Fitting a minibinder to a helical site on nucleoside 2-deoxyribosyltransferase

A surface that mixes greasy side chains with charges of both signs poses a chemical problem: a binder must cover the nonpolar parts without stranding the charged groups beside them. This largely helical site on a bacterial nucleoside 2-deoxyribosyltransferase was such a surface. All structures and binding effects described here were computed, not measured.

Target sequence: MESESNRRRLYFAAPLFCEAELDFNRRARDVLTSTFDVYLPQEEGGLLREMMRDGVPAQDAARLVFQRDLEALRTCSVLLISLDGRTIDEGAAVELGFAYALGKPCYGLQTDARRMLPIGNNPMIDCALRRVFRSLEELRSWAQSGGD

Starting minibinder: GFAEIVRELVERLRGVPEEDAKQIKRAFRTFYDYYYMAETLARLDPELSAEFQAKADAYARELRRRFRRVGLDEDELERLLRRVRRVAERAAR

Predicted structure:
Amino acid sequence: MESESNRRRLYFAAPLFCEAELDFNRRARDVLTSTFDVYLPQEEGGLLREMMRDGVPAQDAARLVFQRDLEALRTCSVLLISLDGRTIDEGAAVELGFAYALGKPCYGLQTDARRMLPIGNNPMIDCALRRVFRSLEELRSWAQSGGD
Amino acid sequence: GFAEIVRELVERLRGVPEEDAKQIKRAFRTFYDYYYMAETLARLDPELSAEFQAKADAYARELRRRFRRVGLDEDELERLLRRVRRVAERAAR
Repeated sequence: MESESNRRRLYFAAPLFCEAELDFNRRARDVLTSTFDVYLPQEEGGLLREMMRDGVPAQDAARLVFQRDLEALRTCSVLLISLDGRTIDEGAAVELGFAYALGKPCYGLQTDARRMLPIGNNPMIDCALRRVFRSLEELRSWAQSGGD
Repeated sequence: GFAEIVRELVERLRGVPEEDAKQIKRAFRTFYDYYYMAETLARLDPELSAEFQAKADAYARELRRRFRRVGLDEDELERLLRRVRRVAERAAR
């Protein structure tokens, strides 16, 4: 039985551009925390902004964040990508590619019906995913049943 | 932790002209940032860690110069730097 300190680590690849996205990502993270230790890059991005405010050049701070994100990807047990928005976030798609190539199980969350196309998303994204959840309630049910 | 060390620094800056105090506080925070980055990267990217350590060292030298210019005790600065290094080391774990 996994304890809180031994929870499986989940990398949540999601867009970071506005408060609505940040709020949604936190809500999704909250659904997952009963089962997973969630790495949410937007909360690590606060470190980037603080360092730049202190006077660290953006390039130096970005190099740190990149390496921290890579380590989180290397050590995670599972990746979840948010597919919502007018386009899928390019950073999240790159993170999905890293996780899939590392052999990590990858899942999608797509609650935005506006992009429900017969073909679906780009094959490089869709074919990397074991399952795509259509709501936070589906995500919650999956997490509560063990996240397999 | 770091906040306590910064409060101690601010207390030592009483009577220092506002612009000089601002530059000292900024350099102190930037020293911490680069030292923390170097510690975090020590195993992940040793070359980048060394680069950031060199930058932390440069900020420590700048802090010593600024303390001298405004007449502050450099021994007190060294004590603050040792403490903030320990905080950064713990945070990088």

The target offered nonpolar L47, M51, V56 and L64 among acidic E50, D54, D60 and E71, basic R63 and R68, and neutral Q67. The binder faced them with its second and third helices. Each step made substitutions in the parent sequence, meaning the best binder so far, and was compared with it.

Following Y to I at position 34, L to V at 41, D to E at 45 and E to D at 51, the predicted complex was much less stable. No reliable pose emerged. On the binder's second helix, Y34 had rested on target V56 and hydrogen-bonded to D60. Isoleucine cannot make that bond, although any of the substitutions could have contributed. The parent sequence was kept.

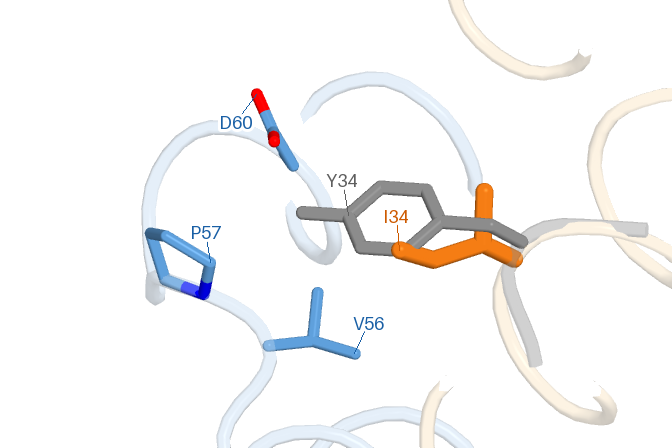
Y to I at position 34, overlaid on the parent pose near V56, P57 and D60, with the old side chain gray, the new one orange and target residues blue. In every panel, a dashed line is a polar contact in that particular model; the discussion ignores those that don't recur across predictions.

Introducing Y to R at position 34 and E to N at 51 sharply decreased predicted affinity. Arginine might have paired with target D60, but the binder could not be placed with confidence. Both the aromatic ring and the third-helix salt bridge from binder E51 to target R63 had been removed, so their roles could not be separated. The variant was dropped.

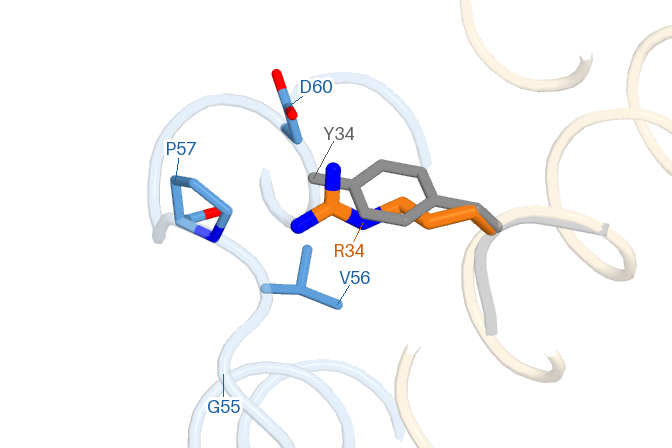
Y to R at position 34, overlaid on the parent pose near target V56, P57 and D60.

The outcome of D to Y at position 33 and Y to R at 36, both on the second helix, was no real change in predicted binding. Binder D33 had sat near the like charge of target D54. In a shifted pose, tyrosine hydrogen-bonded to D54 and also reached L47 and E50, while position 36 exchanged target M51 for L47. A gain and a loss may have cancelled, and the parent sequence stayed.

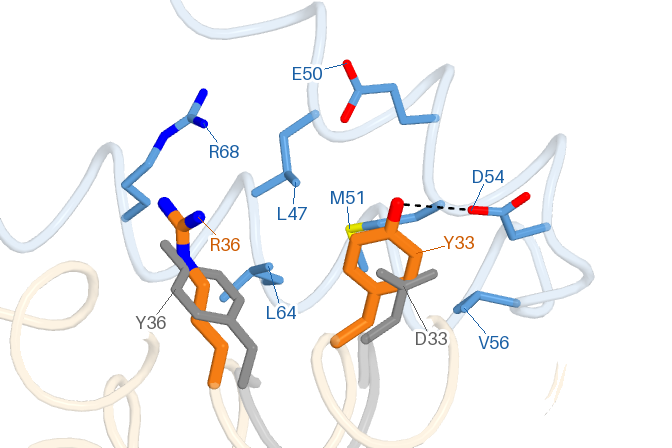
D to Y at position 33 and Y to R at 36, with target L47, M51 and D54.

Following Y to N at position 34, T to L at 40, L to Y at 44 and E to A at 51, the modelled complex was far less stable. It had no dependable pose. On the second helix, binder T40 had only grazed target L64, and L44 had grazed Q67 and E71. Larger residues there did not rescue a variant that again lacked Y34 and E51, and it was discarded.

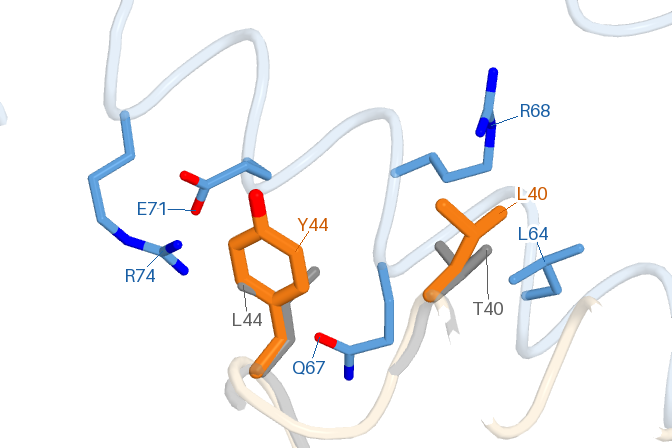
T to L at position 40 and L to Y at 44, overlaid on the parent pose near target L64, Q67 and E71.

Introducing D to H at position 33 and L to I at 44 greatly increased predicted affinity. Histidine hydrogen-bonded to target D54, kept contact with M51 and V56, and reached E50. The pose shifted, I44 settled against target Q67 and E71, and binder M37 gained contact with target D60. Relief of charge repulsion and closer packing plausibly both helped, though neither substitution was tested alone. This became the parent sequence.

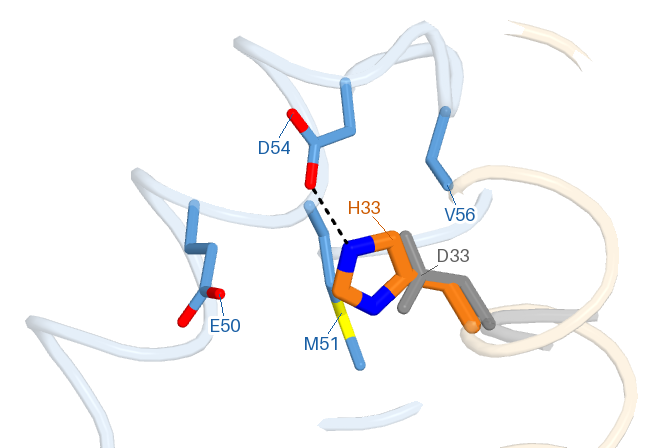
D to H at position 33, with target E50, M51, D54 and V56.

The outcome of M to Y at position 37 and L to A at 48 was a large loss of predicted binding. No credible pose was found. On the second helix, flexible M37 had nestled among target M51, V56, D60 and L64, where a rigid ring may not fit. On the third, alanine was probably too short to replace L48 against target R63. Neither substitution was kept.

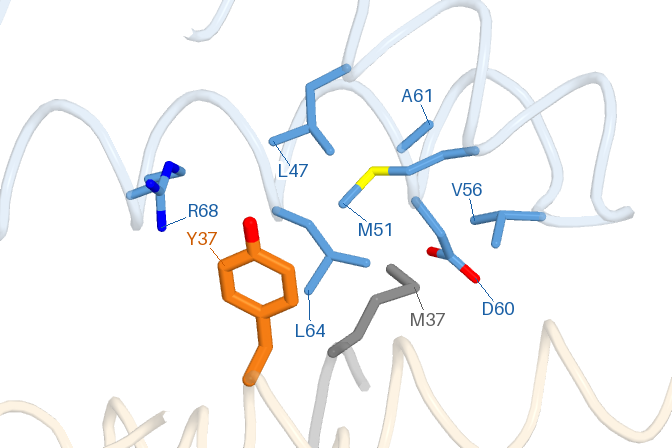
M to Y at position 37, with target M51, V56, D60 and L64.

Following E to R at position 4, T to P at 30, D to N at 45 and R to Q at 93, the predicted complex was more stable. In the loop after the second helix, N45 added a hydrogen bond to an existing contact with target Q67, as suits a pair of amides. Position 30 lost its hydrogen bond to the backbone of target D54, but binder R29 gained a salt bridge to that residue. Binder Y36 left target M51, and positions 4 and 93 made no lasting contact. Credit could not be divided, and all four substitutions entered the parent sequence.

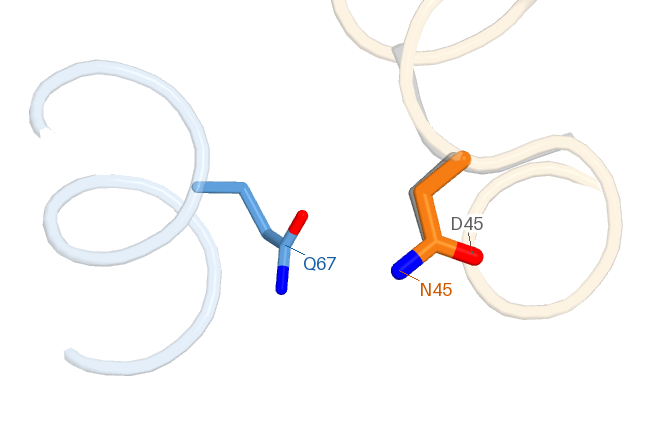
D to N at position 45, with target Q67.

Introducing L to Y at position 41 and F to Y at 52 strongly decreased predicted affinity. Y41 hydrogen-bonded to target Q67, and third-helix Y52 to D60 and R63. However, the pose moved, position 41 left target L64, and binder H33, Y36 and T40 lost contact with target E50, L47 and R68, respectively. The new bonds apparently did not repay the lost packing, so the parent sequence stood.

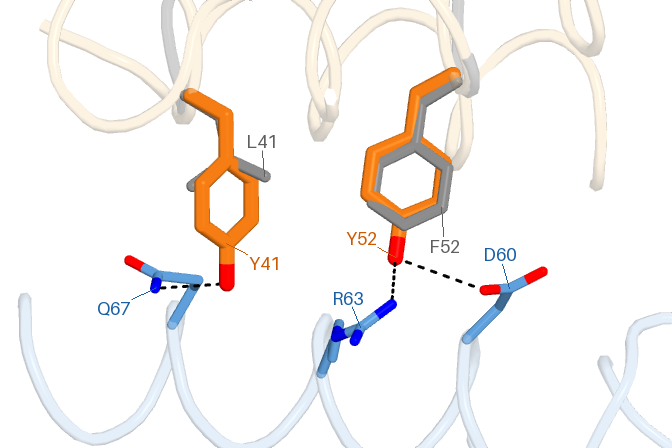
L to Y at position 41 and F to Y at 52, with the old binder overlaid on the new pose near target D60, R63 and Q67.

The outcome of R to Q at position 29, L to I at 41, N to G at 45 and F to Y at 52 was a steep loss of predicted binding. The pose was uncertain. Glutamine lacked the charge that had paired with target D54, and glycine had no side chain to offer Q67. Either might have mattered, and the variant was set aside.

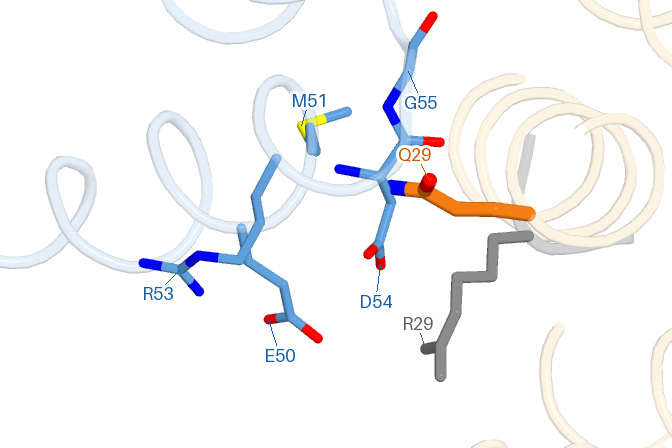
R to Q at position 29, overlaid on the parent pose near target E50, R53 and D54.

Following Y to H at position 36, T to M at 40, L to E at 48 and F to Y at 52, the computed complex was much less stable. Binder Y36 had lain against target L47 and hydrogen-bonded to R68, whereas the shorter histidine held neither. M40 still touched target L64 and R68, and E48 formed a salt bridge to R63, but Y52 only brushed the surface around D60. Lost aromatic contacts probably outweighed the new ion pair, and nothing was carried forward.

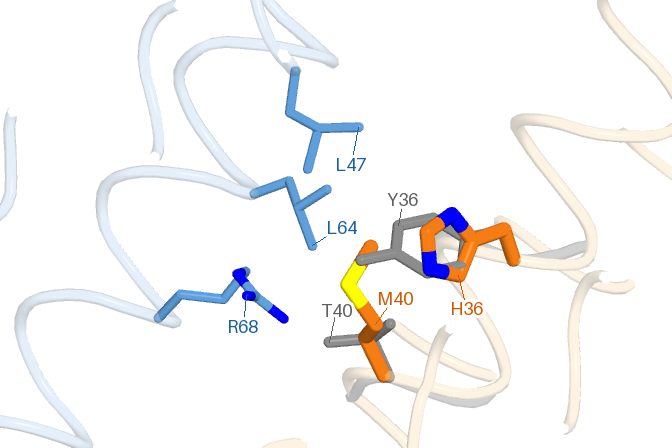
Y to H at position 36 and T to M at 40, with target L47, L64 and R68.

Introducing L to F at position 48 and K to E at 55, both on the third helix, decreased predicted affinity. Phenylalanine kept contact with target R63 and added Q67. Reversing the charge at 55 removed a salt bridge to target D60, which seemed the likelier cause. The parent sequence was retained.

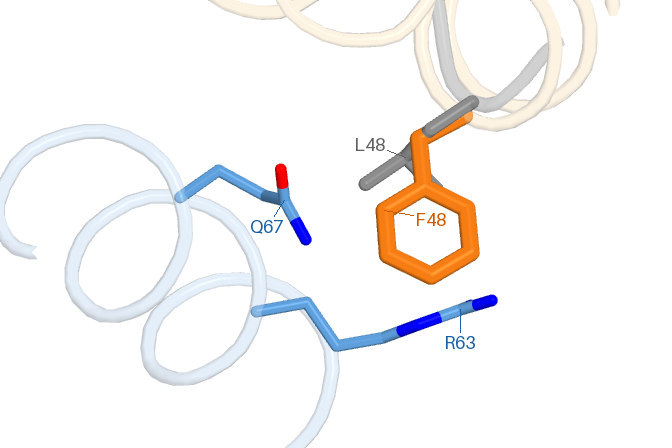
L to F at position 48, with target R63 and Q67.

The outcome of E to M at position 51 and F to I at 52 was a major loss of predicted binding. No trustworthy pose remained. Methionine removed a like charge near target D60 but could not pair with R63, and isoleucine lacked the flat ring that had covered D60. Both substitutions were dropped.

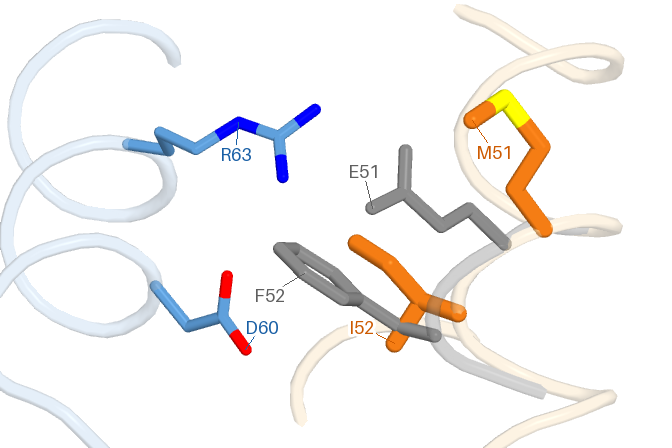
E to M at position 51 and F to I at 52, overlaid on the parent pose near target D60 and R63.

Following Y to R at position 36 and L to A at 41, the predicted complex was less stable. R36 only skimmed target L47 and lost the bond to R68, while A41 hardly reached L64 and left Q67. Binder F52 picked up target L64, apparently too little compensation. The parent sequence stayed.

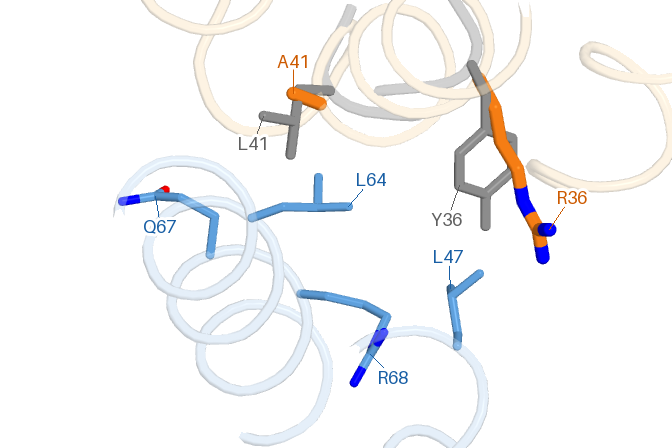
Y to R at position 36 and L to A at 41, with target L47, L64, Q67 and R68.

Introducing H to R at position 33, Y to L at 36, M to Q at 37 and E to D at 51 greatly decreased predicted affinity. R33 formed salt bridges to target E50 and D54, and D51 still paired with R63. Yet in the shifted pose R33 left target M51, L36 made no lasting contact, Q37 lost V56 and D60, and T40 lost R68. Charge pairing seemed a poor replacement for packing, and the variant was discarded.

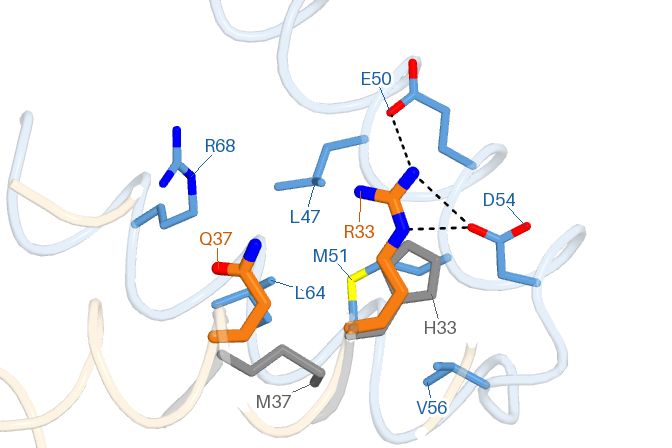
H to R at position 33 and M to Q at 37, with target E50, M51, D54 and V56.

The outcome of R to N at position 29, H to F at 33, Y to P at 36 and L to K at 48 was a large loss of predicted binding. The binder had no convincing placement. N29 could not form a salt bridge to target D54, nor F33 a side-chain hydrogen bond. Proline may also have distorted the second helix, and lysine brought a like charge toward target R63. None was kept.

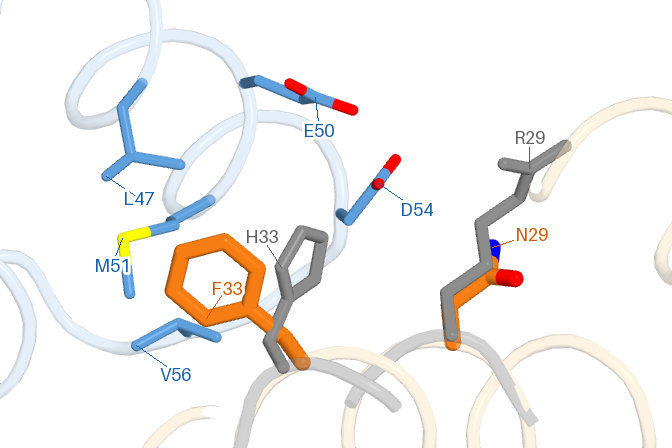
R to N at position 29 and H to F at 33, overlaid on the parent pose near target E50, M51 and D54.

The best design therefore carried R4, P30, H33, I44, N45 and Q93. It had a confidently modelled interface and was predicted to bind far better than the starting binder.

Final sequence: GFARIVRELVERLRGVPEEDAKQIKRAFRPFYHYYYMAETLARINPELSAEFQAKADAYARELRRRFRRVGLDEDELERLLRRVRRVAERAAQ

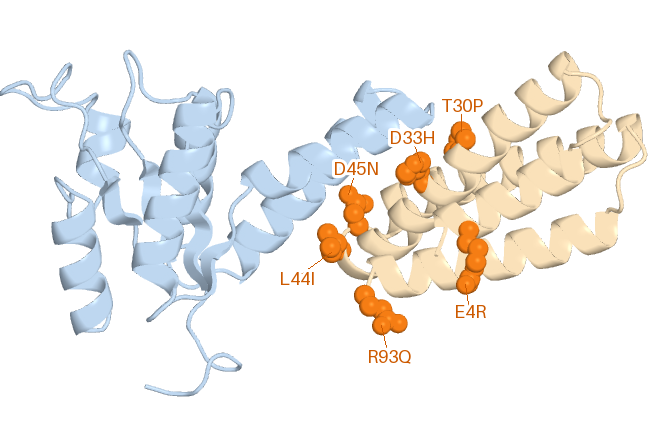
The final complex, with the target pale blue, the binder pale orange and side chains that differ from the start as orange spheres.

The predictions favored a closely packed second helix edged with polar partners, although grouped substitutions left each position's role an inference. On the binder, that meant flexible, nonpolar M37 among target M51, V56 and L64, with T40 and L41 also covering L64 and I44 against E71. It meant hydrogen-bonding rings at 33, 34 and 36: histidine for target D54, and tyrosines for D60 and R68. Positive R29 and K55 answered target D54 and D60, negative E51 answered R63, and the amide of N45 matched Q67. Nonpolar L48 and F52 lay against target R63 and D60.

The predictions argued against acids at binder positions 33 and 55, against replacing Y34, M37, L41, E51 or F52 with the residues tried, and against trading established packing for extra hydrogen bonds or salt bridges.